# Side-chain substitutions in a minibinder for the copper chaperone PCu(A)C

The target, PCu(A)C from Sphingosinicellaceae, has the sequence: MLRTLAISALLLSPLPAIAQHSEAKYTTPHVMDAWVRLPAAAGRPAGGYFLAHGTAAADALVGVTSPKAERIELHSMVNEGGVMKMRAEPSFALPARGELKFAPGGSHLMLFGLSAGVKPGDRIPLTFSFQSGAKVTIDAEARAVNSPAAKPAGSAHQH

The starting design, a 91-residue minibinder, has the sequence: MTIFERLAEALDRGDQYRIIALGPRAMAAAKRVAEELRRRGEREASRKMRHLLSFATVLYYPAEDPVVLRRARRPYNRLVRELRPYLGRGD

Predicted starting complex, target first:
Amino acid sequence: MLRTLAISALLLSPLPAIAQHSEAKYTTPHVMDAWVRLPAAAGRPAGGYFLAHGTAAADALVGVTSPKAERIELHSMVNEGGVMKMRAEPSFALPARGELKFAPGGSHLMLFGLSAGVKPGDRIPLTFSFQSGAKVTIDAEARAVNSPAAKPAGSAHQH
Amino acid sequence: MTIFERLAEALDRGDQYRIIALGPRAMAAAKRVAEELRRRGEREASRKMRHLLSFATVLYYPAEDPVVLRRARRPYNRLVRELRPYLGRGD
């Protein structure tokens, strides 16, 4: 009389596949929330903003280009003894698993020679180049000069 | 009324179009006045005028940034008030 041993497979739960997938979530920097504030007058540079999330490795943003702009500079806003100054920077650090934020009043893109036909609501392709060699292209939303930011800088923290 | 006071008025109103229109003249005037004060031996006033030039530059590039306009208002106005006695001297 043979005894059938039914081994219950209930005992082997592998770790959630979710935990394994999260280790390699981003293999390139993830750029999002890009937008451009259109200039108040023709021929003036436009301001640009975005959020970038780092990968598992430290990196740096080294340039931004667009077919709709002649030149794009990376700028920091520096406060030295209560005096505000802008400074063109060759790069911005993107820490491992960290963030790089360009926002009104802070670090920003300065877009020179923006195409004259760009209107509020238009998409402006931006290509972000990183020291690692990664390149990321996303569309930035063009906004009117008096349009509020997607979140006004003063509403979240200053009260 | 000096160009610096006109710029202060535009900044108080958040009038970015007026700030843009005044910008080149305000920056040029700040450079000239800073050098004049330096030549007169007014070193502290000359240094403050160079700080005012930094604010005028930041207000002009980029004038469309509302956070910059808000943050610059009080320190710019303070510099204008502090410099007023030096701008009113009869030369």

The site on the target combines a largely nonpolar strand surface (Met77, Val83, Met84, Met86) with loops around Ala40 and Arg44, Pro104 and Gly105, and Val145 to Pro148. The binder lays helix 3 across the strands and reaches the loops mainly through helix 2, helix 4 and the short connection between helices 3 and 4.

All structures and binding effects here come from computation, and only experiments could confirm them. Each mutant is built from the current lead and compared with it, beginning with the starting design.

## Helix 3 and positions around it

The first mutant combines Ile20→Thr and Phe55→Ser. The binder's Ile20 rests against target Arg44, while Phe55 covers target Val83 and Met84. The pair is computed to be unfavorable. Thr20 still meets Arg44, but Ser55 only grazes the nonpolar patch. The binder shifts, bringing its Gln16 to target Ala40 and Arg44 at the expense of a hydrogen bond to target Asn146. Losing the aromatic ring is a plausible cause, although neither substitution is tested alone.

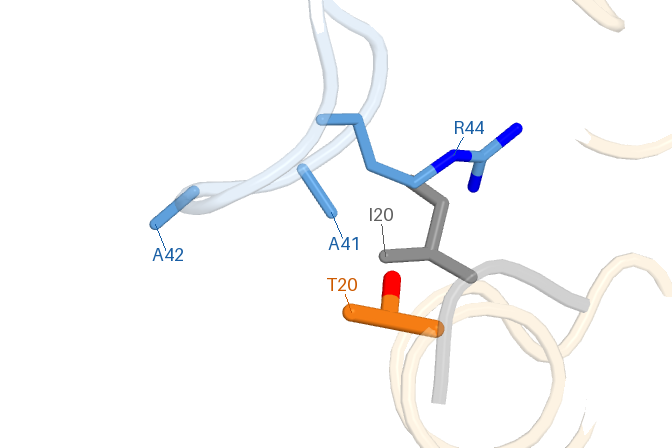
Ile20→Thr near target Ala41, Ala42 and Arg44, with the old side chain in gray, the new one in orange and target residues in blue. In every panel, a dashed line is a polar contact in that particular model; the text follows the consensus of the predictions, so the two can differ.

Next come Tyr61→Trp and Ala63→Ile. In the current lead, Tyr61 lies against target Met86, and Ala63 just brushes target Arg44. This mutant is computed to be strongly unfavorable, and no reliable binding arrangement emerges. Both replacements are larger, so crowding at the end of helix 3 is possible, but the cost cannot be assigned to either one.

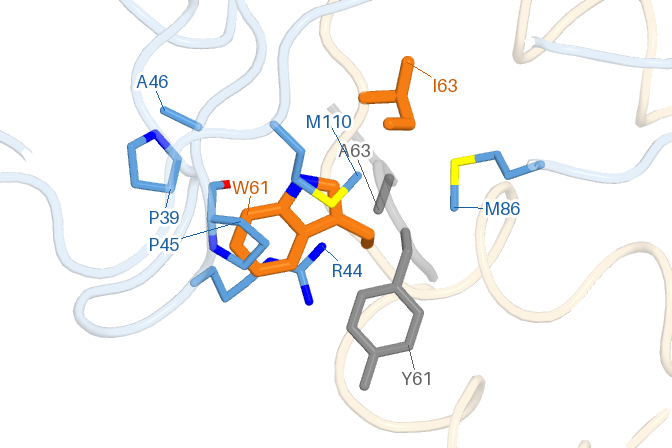
Tyr61→Trp and Ala63→Ile with target Pro39, Arg44, Pro45, Met86 and Met110.

Tyr60→Arg with Arg71→Tyr alters helices 3 and 4 together. The binder's Tyr60 hydrogen-bonds through its backbone to target Arg44, and Arg71 leans on target Met84 while bonding to the backbone of Gly105. The exchange is computed to be highly unfavorable, leaving the binder's placement uncertain. Arginine at 60 would bring positive charge near Arg44, and a rigid tyrosine at 71 may be unable to reproduce arginine's hydrogen bond.

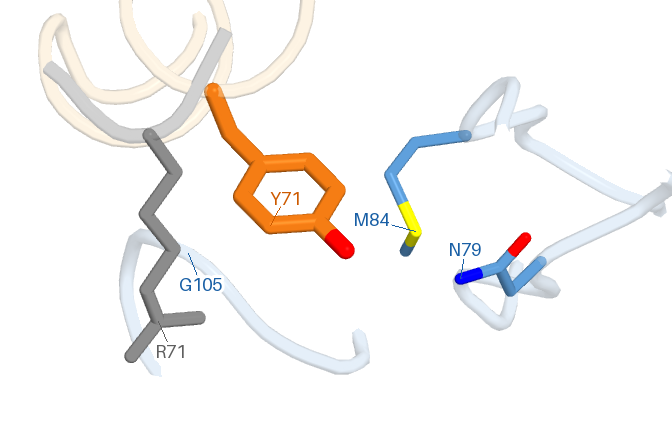
Arg71→Tyr beside target Asn79, Met84 and Gly105.

Another mutant pairs Phe55→Asn with Glu64→Ser. Phe55 covers target Val83 and Met84. The binder's Glu64 touches target Arg37, Pro39, Ala40 and Val145, hydrogen-bonds to the Ala40 backbone and forms a salt bridge with Arg44. The effect is computed to be strongly unfavorable, with no dependable model of the complex. Removing a nonpolar cover and a charged anchor at once probably weakens separate parts of the interface.

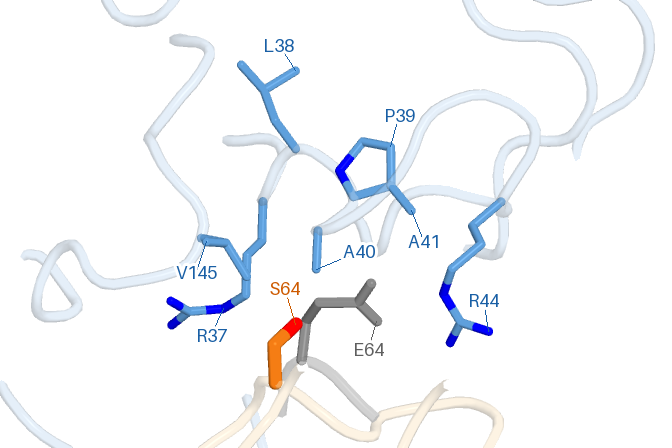
Glu64→Ser among target Arg37, Pro39, Ala40, Arg44 and Val145.

Ile20→Thr returns, now with Ser54→Trp. Ile20 contacts target Arg44, whereas Ser54 makes only glancing contact with target Val83, Met84 and Lys85. This combination is computed to be very unfavorable, and the binder finds no convincing position. Since the earlier Thr20 mutant still docks, suspicion falls on the tryptophan, which may be too large to fit beside the strand.

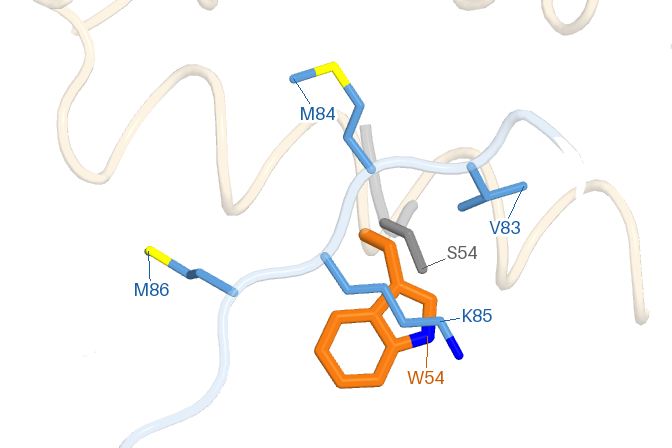
Ser54→Trp beside target Val83, Met84, Lys85 and Met86.

Arg89→Leu changes a loop residue near the binder's C terminus that has no lasting contact with the target. It is computed to be about neutral. Leu89 also stays clear of the interface, which likely explains the result. A backbone hydrogen bond appears between binder Tyr61 and target Arg44 without an evident benefit, and the current lead keeps Arg89.

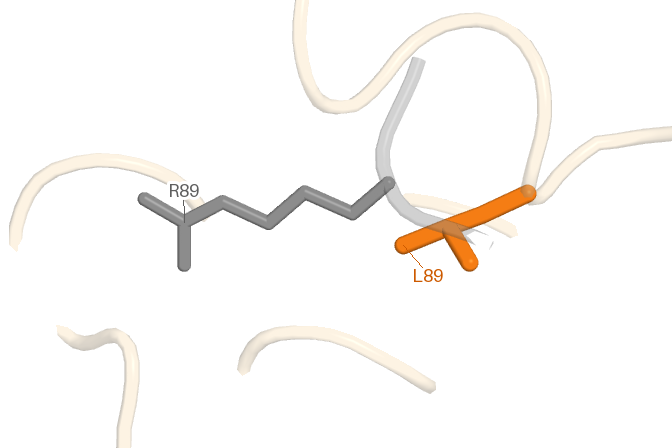
Arg89→Leu, with no target residue close enough to be drawn.

Val58→Met is combined with Pro75→Asn. The binder's Val58 nestles among target Met77, Met84, Lys85 and Met86, while Pro75, in helix 4, skims target Gly82. The mutant is computed to be strongly unfavorable. It docks differently, with Met58 making only faint contact with Met86 and Asn75 away from the target. Compact valine may fit this spot better than a long, flexible side chain, though replacing the proline could also reshape helix 4.

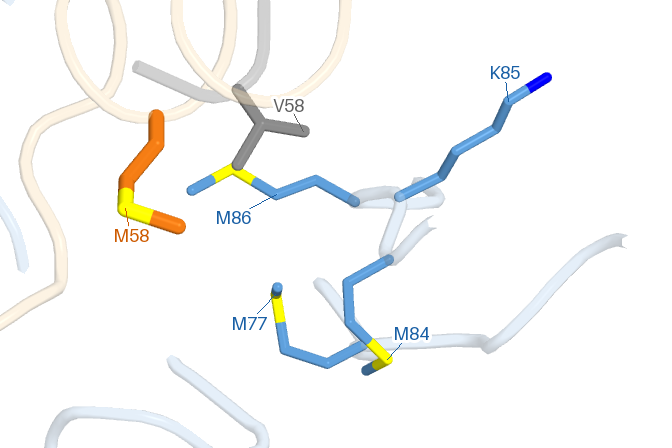
Val58→Met with target Met77, Met84, Lys85 and Met86.

Ser54→Val, made alone, revisits the serine lying just off target Val83, Met84 and Lys85. The substitution is computed to be highly unfavorable and yields no trustworthy complex. The serine's light contacts do not explain so large an effect. Taken with the tryptophan mutant, it suggests that position 54 has little room or needs a hydroxyl group. A residue that seems to do little is not always free to change.

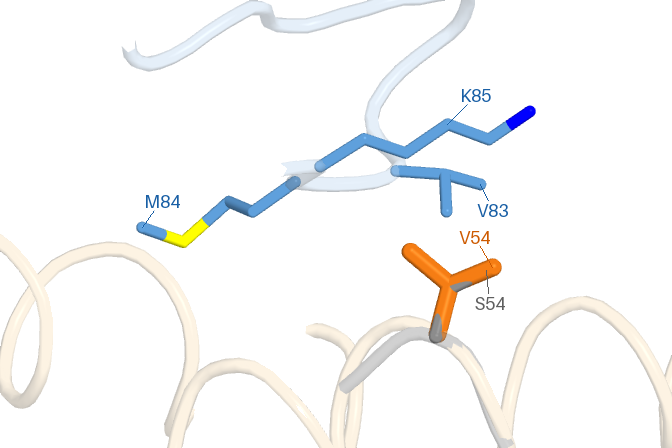
Ser54→Val next to target Val83, Met84 and Lys85.

## The loop between helices 3 and 4, and its neighbors

Glu64→Gln keeps the side chain's length and removes its charge. The binder's glutamate lies along the target segment from Arg37 to Ala40, touches Val145, and bonds to both the Ala40 backbone and Arg44. This single substitution is computed to be strongly unfavorable. Gln64 retains only the Val145 contact, and the hydrogen bonds from binder Gln16 to target Asn146 and from binder Tyr60 to target Arg44 disappear too. The carboxylate probably holds this region in register, a role that a neutral amide fills poorly.

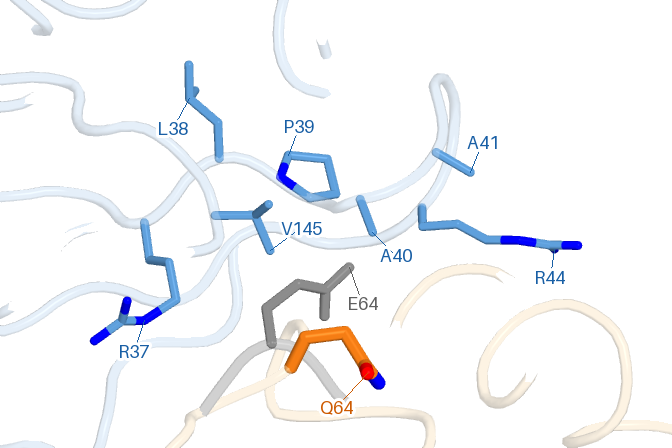
Glu64→Gln with target Arg37, Pro39, Ala40, Arg44 and Val145.

Asp65→Asn comes with Arg70→His. The binder's Asp65 sits against target Pro104 and hydrogen-bonds to the Gly105 backbone, while Arg70 has no persistent partner on the target. Together they are computed to be very unfavorable, and the docking becomes uncertain. Aspartate may be the better acceptor for that bond and may also stabilize the start of helix 4, but a contribution from His70 cannot be excluded.

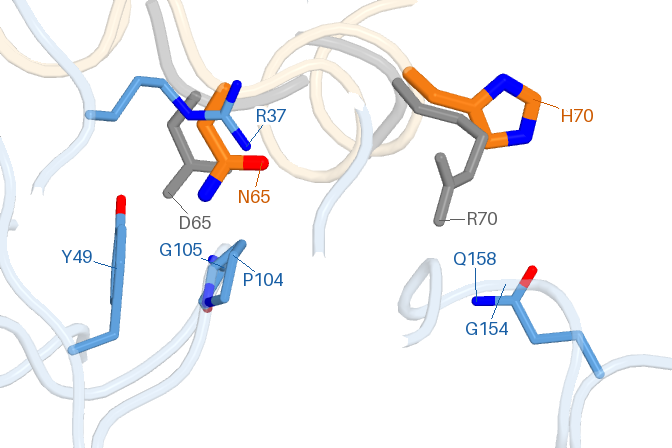
Asp65→Asn and Arg70→His near target Arg37, Tyr49, Pro104 and Gly105.

Pro62→Ala and Val68→Glu flank the loop. The binder's Pro62 touches target Met86, and Val68 touches target Met84. This mutant is computed to be strongly unfavorable, with no well-defined bound structure. Alanine offers less nonpolar surface and glutamate puts a charge beside a methionine, so either could loosen the fit against the strands.

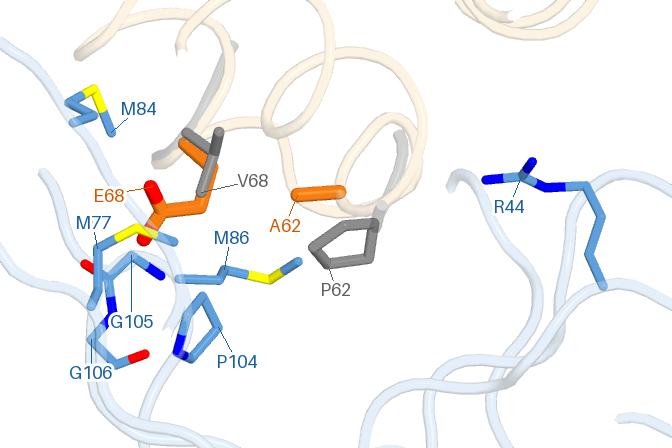
Val68→Glu and Pro62→Ala with target Met77, Met84, Met86, Pro104 and Gly105.

Ile20→Asn and Glu64→Gln change binder residues that share target Arg44, the isoleucine through packing and the glutamate through its salt bridge. The pair is computed to be unfavorable, though less so than Glu64→Gln alone. Asn20 meets target Ala40 and Arg44, while Gln64 only brushes Ala40 and Val145. Binder Tyr60 and Tyr61 reach target Pro45, and Tyr61 also reaches Phe112, but Gln16 and Tyr60 again lose their hydrogen bonds. The new packing may offset part of the loss of the charged anchor.

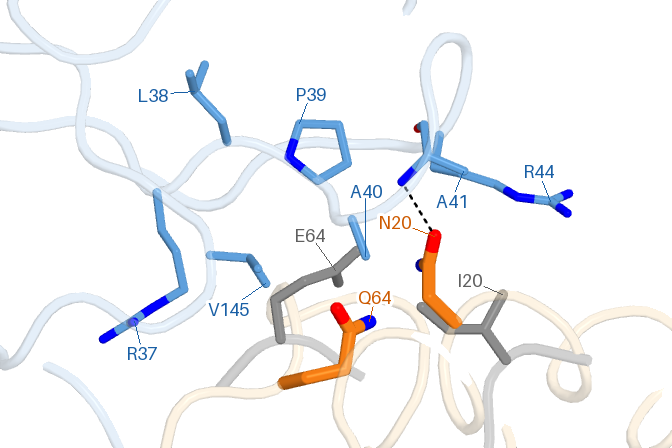
Glu64→Gln and Ile20→Asn near target Arg37, Pro39, Ala40, Arg44 and Val145.

## Around helix 2 and the end of helix 3

Gln16→Tyr replaces a helix 2 residue that hydrogen-bonds to target Asn146. It is computed to be favorable, and this mutant becomes the current lead. Tyr16 bonds to the Asn146 backbone and also lays its ring against target Ala40, Val145 and Pro148. Elsewhere, binder Ser54 gains a hydrogen bond to the backbone of target Met84, and binder Val68 loses touch with that methionine. Tyrosine likely suits this spot because it adds nonpolar contact while keeping a polar link.

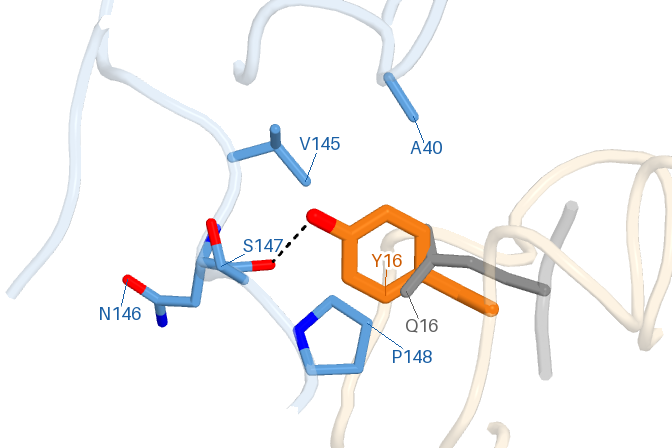
Gln16→Tyr among target Ala40, Val145, Asn146, Ser147 and Pro148.

With Tyr16 in place, Thr57→Lys and Pro62→Leu are made together. The binder's Thr57 has no consistent target contact, and Pro62 now only grazes target Met86. The double substitution is computed to be favorable, and both changes pass into the current lead. Leu62 fits against target Met77, Met86 and His108, Lys57 stays off the target, and the new hydrogen bond from Ser54 is lost. A larger nonpolar side chain at 62 is the likelier source of the gain, consistent with the poor showing of the Ala62 mutant. An indirect effect of Lys57 remains possible.

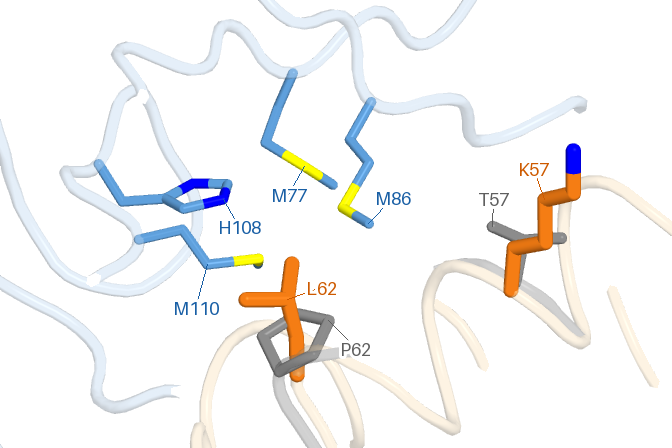
Pro62→Leu and Thr57→Lys with target Met77, Met86, His108 and Met110.

Gly14→Phe puts a ring in the binder loop before helix 2, where glycine makes only slight contact with target Pro148 and Ala149. The change is computed to be essentially neutral, so Gly14 stays. Phe14 touches those residues just as lightly, and binder Leu62 loses its contact with target Met77. Added bulk seems to bring little unless the side chain has a surface to settle against.

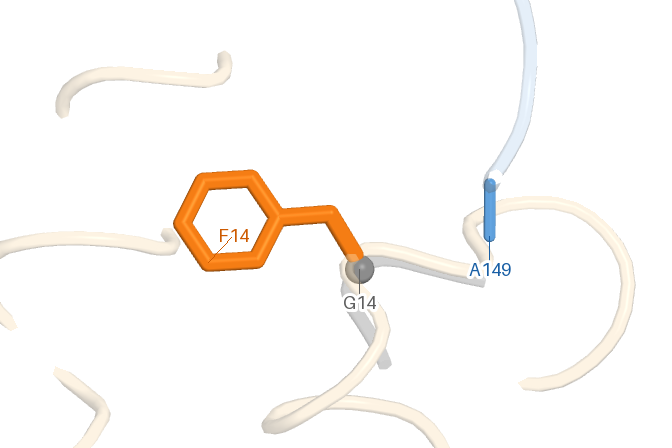
Gly14→Phe beside target Ala149.

## The interface as a whole

The best design carries Gln16→Tyr, Thr57→Lys and Pro62→Leu. It is computed to be far more favorable than the starting design, and its interface is predicted with confidence.

Its sequence is: MTIFERLAEALDRGDYYRIIALGPRAMAAAKRVAEELRRRGEREASRKMRHLLSFAKVLYYLAEDPVVLRRARRPYNRLVRELRPYLGRGD

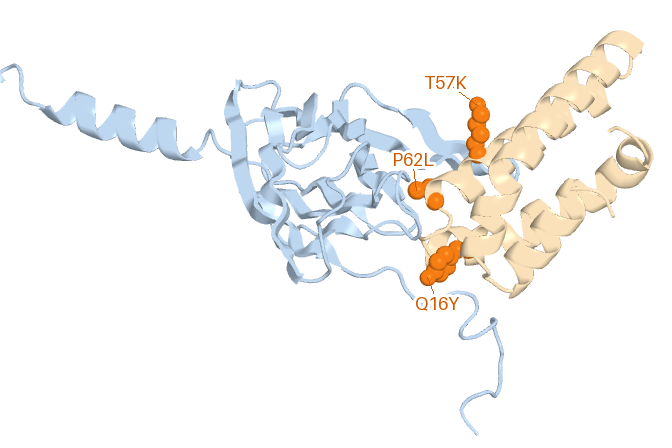
The final complex, with the target in pale blue, the binder in pale orange and the side chains that differ from the start as orange spheres.

Against the target's methionine-rich strands, the predictions favor well-fitted nonpolar side chains. Binder Phe55 covers Val83 and Met84, Val58 sits between Met77 and Met86, Tyr61 meets Met86 and Met110, and Leu62 extends the contact to His108. Most of this evidence comes from paired substitutions, so the individual contributions are uncertain.

At the target's loops, the predictions favor specific polar partners supported by packing. The clearest are a negatively charged glutamate at binder position 64, for target Arg44 and the Ala40 backbone, and a tyrosine at 16, for the surface from Val145 to Pro148. Binder Asp65 and Arg71 bond to the backbone of target Gly105, while binder Tyr17, Ile20 and Val67 supply nonpolar contact with target Ala40, Arg44 and Pro104, respectively.

The predictions argue most directly against neutralizing binder Glu64 or giving position 54 a larger nonpolar side chain. More tentatively, they discourage polar residues at 55, a charge at 68, a longer side chain at 58 and extra bulk at 61 and 63. The nonpolar replacements tried at the outlying positions 14 and 89 offer no predicted gain.